Designing a minibinder against Trichinella pseudospiralis DnaJ

A histidine, the first residue of the well-known histidine-proline-aspartate motif of J domains, marks the binding site on the chaperone protein DnaJ from Trichinella pseudospiralis. It lies in a loop beside helices that carry aromatic and charged side chains, and an 89-residue minibinder meets this surface with two helices of its own.

Target sequence: MTALLSISRSYNNSTPETYYDVLGVSKDASMQEIKEAYFALSKKYHPDLNKIDQPSGIYFKRIAEAYSVLGKPESKNTYDFSLNQALPTVVSK

Starting binder sequence: QQREEEEEEEAEEIRLIKMIMFLKSWIRYLKRMIKEVEERLERVEGDPEKQRKAKELLEILELMKSIHEDMLEDAIEELAERRAEREQQ

Backbone model:
């Protein structure tokens, strides 16, 4: 989002990154695609106690949190519902 | 054509076996990391900032371990299913 043109609405300083954005998948991704995305990312961003504060350590936390929600149908559906409820109606102010 | 299907099934089983081996190794690693952070937490009892960071790290590591354990369980079940189908032939 180019926030410079719409920042006057003051409802958000940035559009929140969704769990779909974190895993790099479409919101229409299948459960299998979500699982494979998590697995590929977890292999790429391996945690290391000596490097836990490096970008890979921080990103691994984010992908784990994203998959904990998107990897199960019930939590994914709840997240999708809350996402539609929380974001679009507040923006127009 | 039937040979190609057999090769694809064998390749998929090999990928699944490799995923299982990787998941087992990763879970073992995470268990060691959790234990080390728990020991660090005992040593920094008088430093609130270090305690907070250690507790946050434990939460992340436990979440990672739980996710990988679920994936491992699913992968083992899938492998068993594929092998059962092959034996019926």

Each trial makes substitutions in the working design, meaning the best binder so far. Every structure and binding effect here, however believable, is computed rather than measured.

1. Q: What follows from L to A at position 23 and E to D at position 36, both in the binder's first helix? A: Predicted affinity falls, and the starting design stays. Binder L23 rests against target F39, and binder E36 against target L49. Both substitutions shorten a contacting side chain, which may explain the loss, but the variant cannot be placed reliably on the target, so its contacts are unknown.

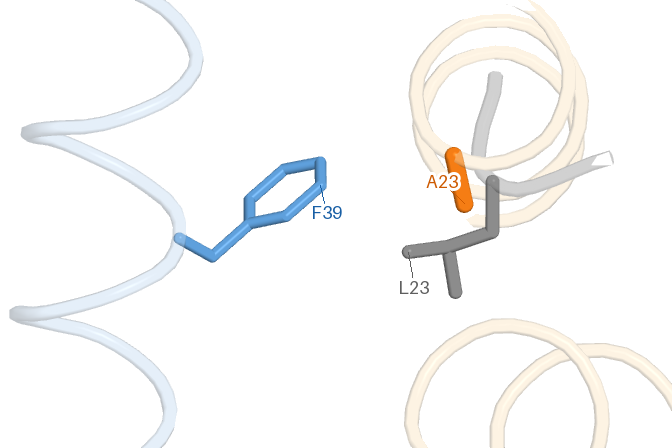
L to A at position 23 is shown near target F39, with the old side chain gray, the new one orange and the target in blue. Throughout, dashed lines are the polar contacts of just the one model drawn; some don't hold up in repeat predictions, and the text doesn't count them.

2. Q: What about W to S at position 26 in the first helix, with M to A at position 64 in the second? A: This is a far better predicted binder, and it becomes the working design. Binder W26 lies across target S42, K43 and H46, whereas S26 touches only H46 and hydrogen bonds to it. Binder A64 keeps methionine's contact with target F60, and binder L30 now reaches target H46. Binder Y29 loses its hydrogen bond to the target P47 backbone, and binder D70 its salt bridge with target K72. Less bulk may let the helices settle closer, though neither substitution can be credited alone.

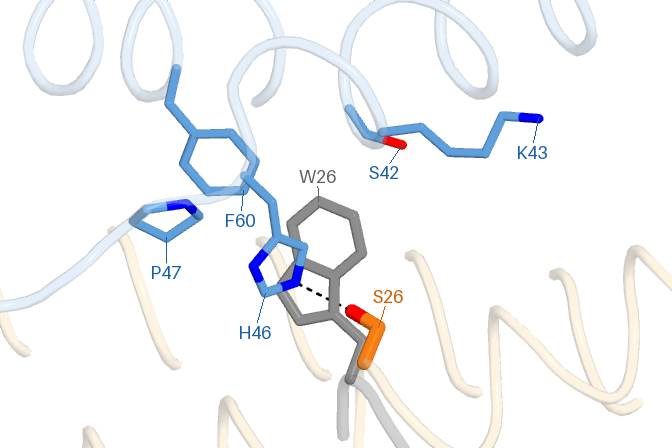
W to S at position 26 is shown with target S42, K43, H46, P47 and F60.

3. Q: How does the design respond to E to K at position 39 in the first helix and L to V at position 57 in the second? A: Predicted affinity rises, and both are carried forward. Binder position 39 has no lasting contact with the target in either form, and V57 touches target I52 just as leucine does. Elsewhere, binder V37 gains contact with target L49, and binder L61 with target P47. A snugger nonpolar fit around the loop is a plausible cause, but the share of each substitution is unknown.

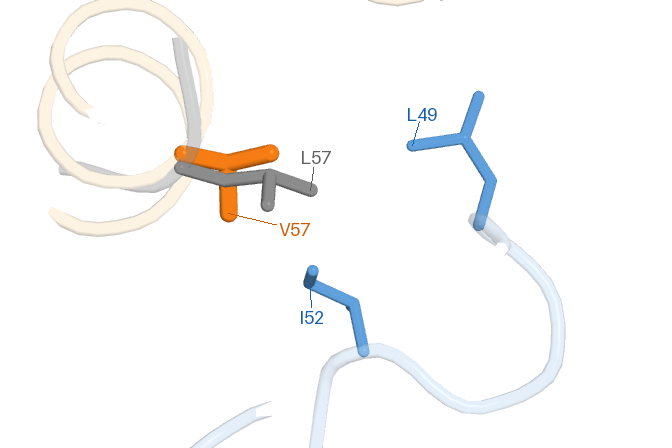
L to V at position 57 appears beside target L49 and I52.

4. Q: What happens with A to P at position 64 and D to M at position 74, both in the second helix? A: Predicted affinity is much lower, and the pair is dropped. In the working design, A64 touches target F60 and D74 forms a salt bridge with target K35. The variant has no dependable bound structure. Proline tends to disrupt a helix and methionine cannot pair with a charge, so either could be responsible.

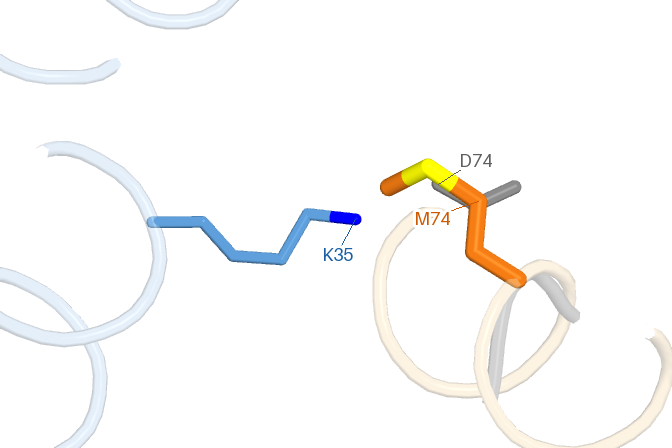
D to M at position 74 is shown near target K35, with the variant laid onto the working design's pose.

5. Q: Does I to L at position 60, in the second helix, matter on its own? A: It is expected to enhance affinity, and L60 joins the working design. Both side chains lie against target F60 and K61, so the contacts do not explain the gain. Leucine branches farther from the backbone and generally suits a helix better, which may help here.

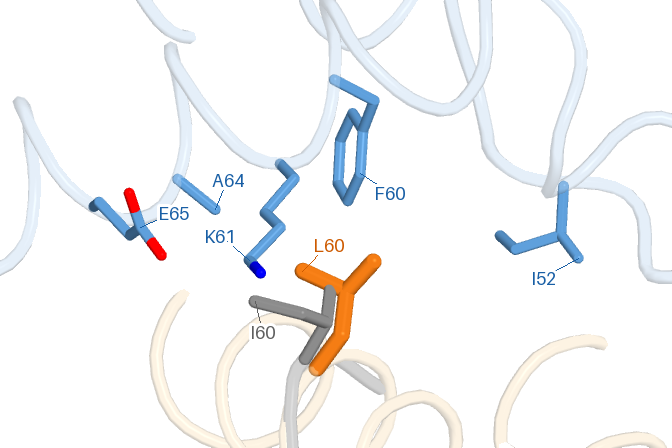
I to L at position 60 is shown among target I52, F60, K61, A64 and E65.

6. Q: What does M to F at position 33, in the first helix, do? A: It gives a poorer predicted binder, so M33 stays. The methionine lies along target P47, D48 and L49, and phenylalanine keeps these and adds target I52. Binder Y29 gains contact with target D48 and a hydrogen bond to the target L49 backbone, while binder V37 loses L49. The rigid ring may fit the loop less comfortably than a flexible chain, despite the added contacts.

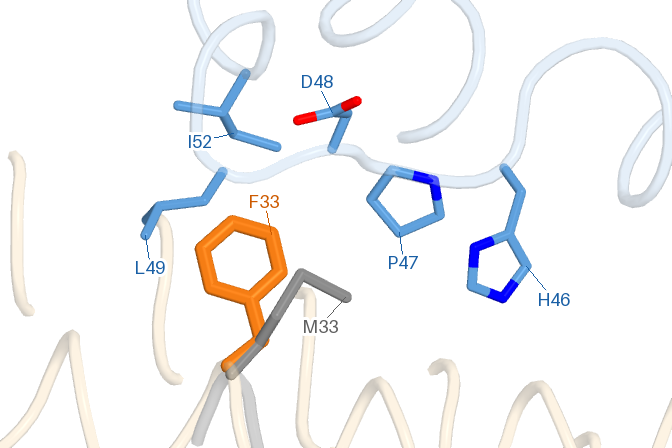
M to F at position 33 appears with target H46, P47, D48, L49 and I52.

7. Q: And F to L at position 22, also in the first helix? A: Predicted affinity falls sharply, and F22 is retained. Its ring spans target F39, K43 and H46, while leucine reaches only F39. Binder S26 also loses its hydrogen bond and packing with target H46, and binder M33 loses target P47, although binder H68 gains target F39. This single substitution suggests that the ring helps seat the first helix against the loop.

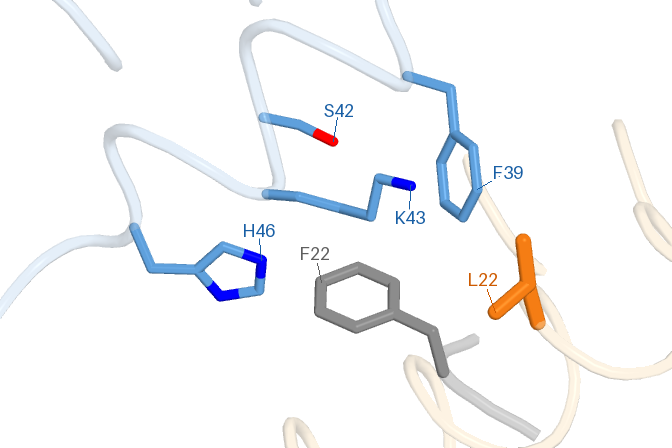
F to L at position 22 is shown with target F39, S42, K43 and H46.

8. Q: How do A to Y at position 64 and M to F at position 71 fare in the second helix? A: They make a much poorer predicted binder, and neither is kept. Binder A64 touches only target F60, whereas tyrosine also meets target S42, P47, I63 and A64. Binder F71 keeps methionine's contacts with target K35, Y38 and F39 and adds target Y67. The rings touch more of the target but may crowd an interface that already fits closely.

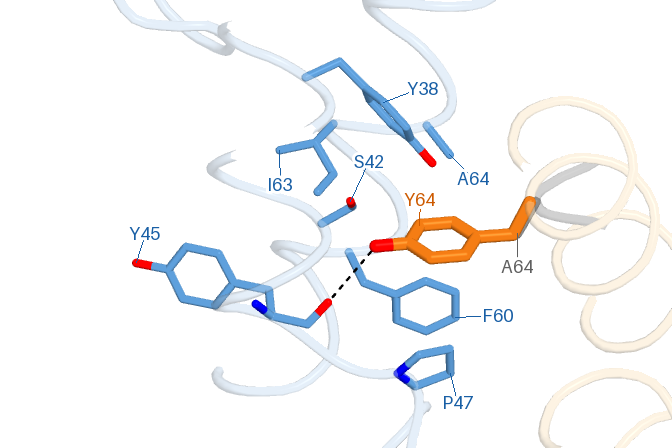
A to Y at position 64 is shown among target Y38, S42, Y45, P47, F60, I63 and A64.

9. Q: What comes of F to M at position 22 with L to I at position 60? A: Predicted affinity is far lower, and the working design stands. Binder M22 keeps target F39 and K43 but misses H46, and binder S26 and L30 lose that histidine too. Binder I60 adds target E65 to F60 and K61. A hydrogen bond from binder Y29 to the target P47 backbone and a salt bridge from binder E56 to target K61 appear, without compensating. The result agrees with trials 5 and 7, which favor L60 and F22 separately.

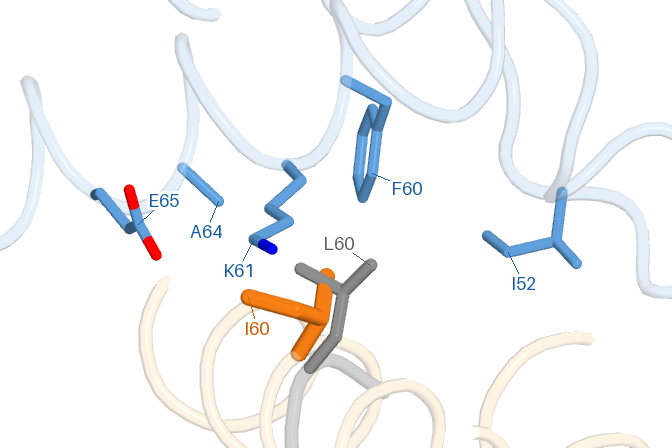
L to I at position 60 appears with target I52, F60, K61, A64 and E65.

10. Q: What if L to A at position 23 accompanies I to V at position 67, in the second helix? A: The pair is expected to reduce affinity greatly and is set aside. Binder L23 covers target F39, while I67 nestles among target Y38, A64 and Y67. No trustworthy arrangement emerges for the variant. Trimming both side chains probably leaves this nonpolar patch underfilled.

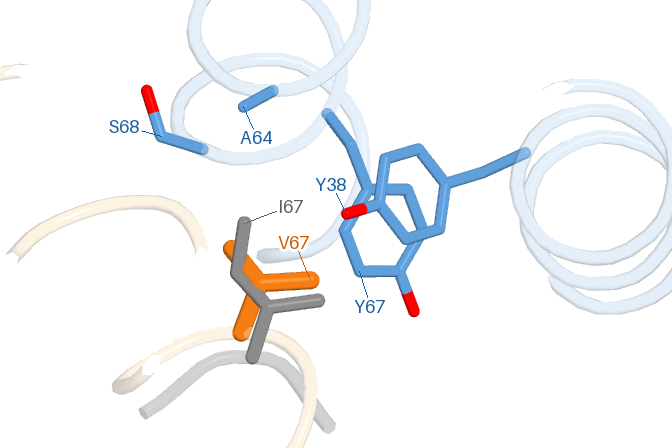
I to V at position 67 is shown with target Y38, A64, Y67 and S68.

11. Q: What is the effect of M to V at position 19 and S to Q at position 26, both in the first helix? A: Predicted affinity falls steeply, so neither is adopted. Binder V19 touches target F39, as methionine does. Binder Q26 still hydrogen bonds to target H46 but no longer packs against it, and binder L30 loses H46 while binder R40 gains target L49. The hydrogen bond may need close packing around it, though the valine could also contribute to the loss.

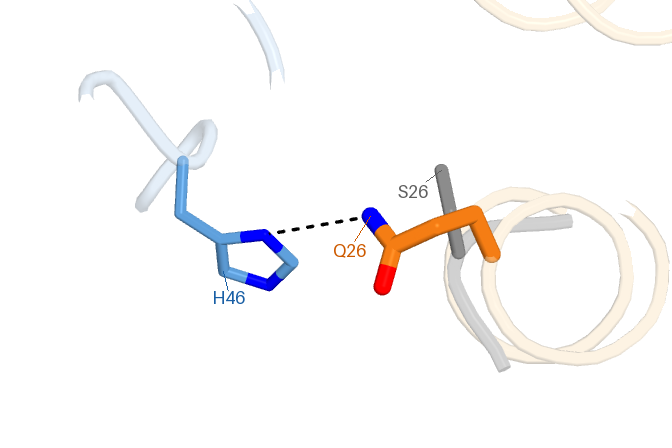
S to Q at position 26 appears beside target H46.

12. Q: Where do L to R at position 30 and R to M at position 40, in the first helix, lead? A: The variant is a far poorer predicted binder and is discarded. Binder L30 sits against target H46, whereas arginine only grazes target H46, P47 and F60. Binder M40 turns a marginal contact with target L49 into real packing, but binder S26 and Y29 both lose H46, including the serine's hydrogen bond. A long, charged side chain at position 30 may unsettle the cluster around the histidine.

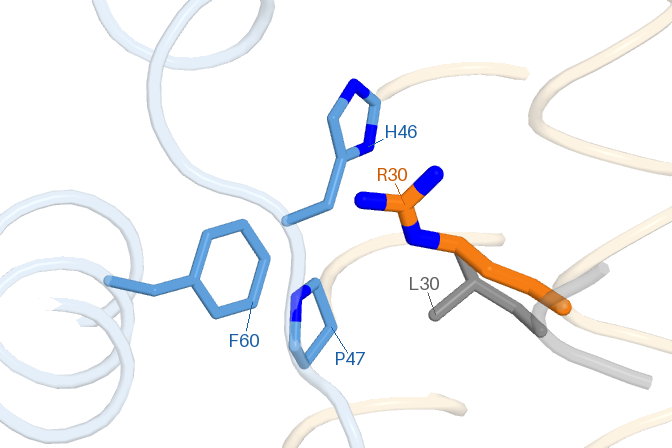
L to R at position 30 is shown with target H46, P47 and F60.

13. Q: How about M to F at position 19 together with M to F at position 71? A: Predicted affinity is much lower, and both methionines remain. Binder M19 touches target F39 from the first helix, and M71 touches target K35, Y38 and F39 from the second. The variant's placement is too uncertain to give contacts. Flexible chains may fit around these target rings more easily, though F71 is not isolated here or in trial 8.

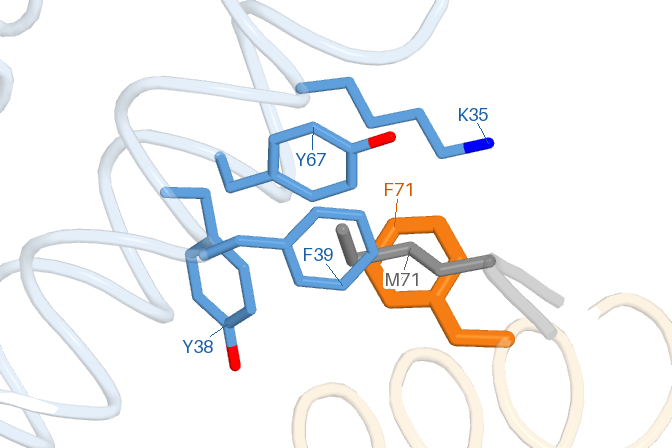
M to F at position 71 appears with target K35, Y38, F39 and Y67.

14. Q: What results from S to T at position 26 and L to V at position 60? A: Together they are expected to reduce affinity substantially, and the working design is unchanged. Binder T26 touches target H46 without serine's hydrogen bond, and binder V60 keeps target K61 but loses F60. Binder L30 loses target H46, while binder Y29 gains packing and a backbone hydrogen bond with target P47. Both new side chains branch next to the backbone, which may suit these positions poorly.

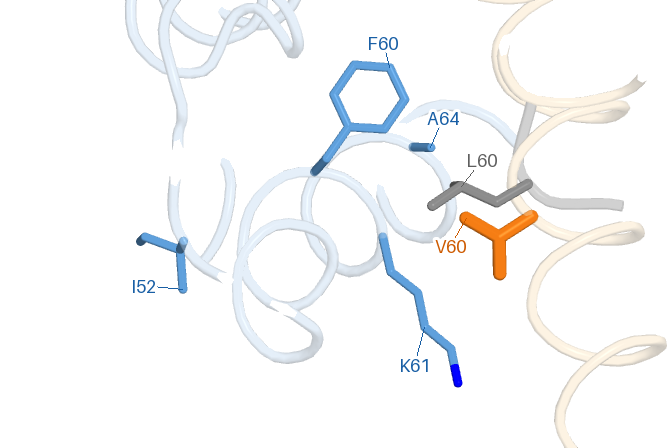
L to V at position 60 is shown with target I52, F60, K61 and A64.

15. Q: What do E to L at position 36 and L to F at position 63, one in each helix, bring? A: Predicted affinity falls a long way, and neither is carried forward. Binder E36 leans on target L49, but leucine finds no stable partner. Binder F63 keeps leucine's contacts with target A64 and S68 and adds target E65. Target P47 trades binder L61 for L30, and binder M71 gains target Y67. These modest shifts do not clearly explain so large a loss.

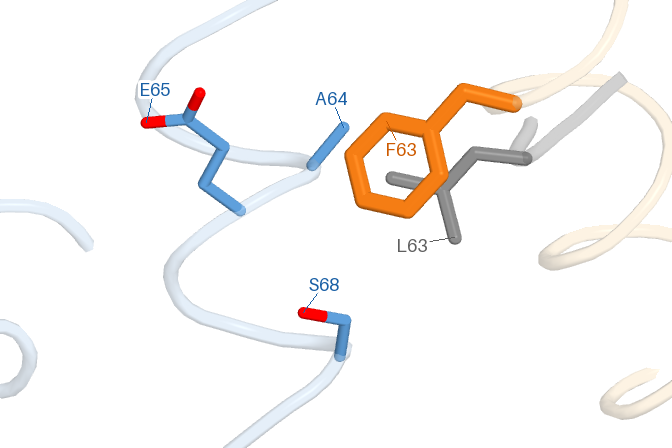
L to F at position 63 appears beside target A64, E65 and S68.

16. Q: How does H to T at position 68, in the second helix, fare? A: It yields a much poorer predicted binder, so H68 stays. This binder histidine both packs against target Y38 and hydrogen bonds to it. Threonine is probably too short to do the same, although the variant gives no reliable bound structure to confirm this.

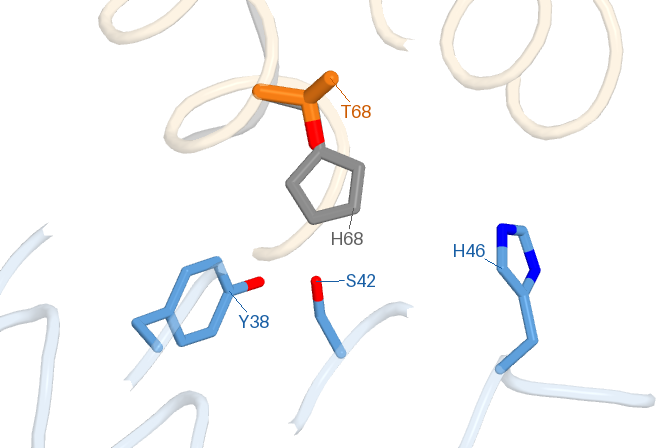
H to T at position 68 is shown with target Y38, S42 and H46.

The best design overall is the one from trial 5, a far better predicted binder than the start, with a confidently modelled interface. It carries W to S at position 26, E to K at position 39, L to V at position 57, I to L at position 60 and M to A at position 64.

Final binder sequence: QQREEEEEEEAEEIRLIKMIMFLKSSIRYLKRMIKEVEKRLERVEGDPEKQRKAKEVLELLELAKSIHEDMLEDAIEELAERRAEREQQ

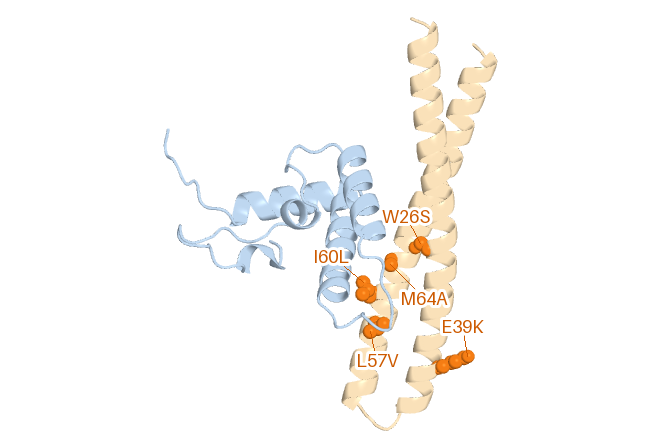
The whole final complex is shown with the target pale blue, the binder pale orange and the side chains that differ from the start as orange spheres.

Around target H46, the predictions favor a close enclosure by the binder: an aromatic F22, a small hydrogen-bonding S26, and Y29 and L30 packed alongside. Along the rest of the loop, they prefer flexible methionine to phenylalanine at binder position 33, with binder E36, V37, V57 and L61 completing the contacts.

On the target's helices, they favor aliphatic side chains of moderate size: binder M19, L23, I67 and M71 around target Y38 and F39, binder L63 against target A64, and binder L60 with a small A64 against target F60. Binder H68 supplies a hydrogen bond to target Y38, while binder R15 and D74 form salt bridges with target E36 and K35, respectively. The evidence is clearest for binder F22, M33, L60 and H68, each tested by a single substitution. The other preferences rest on paired substitutions or on contacts alone.

The predictions disfavor loosening the cluster around target H46, trimming the side chains that meet target Y38 and F39, and putting proline in the second helix. They also weigh against adding aromatic bulk where a smaller or more flexible side chain already fits, even when it touches more of the target.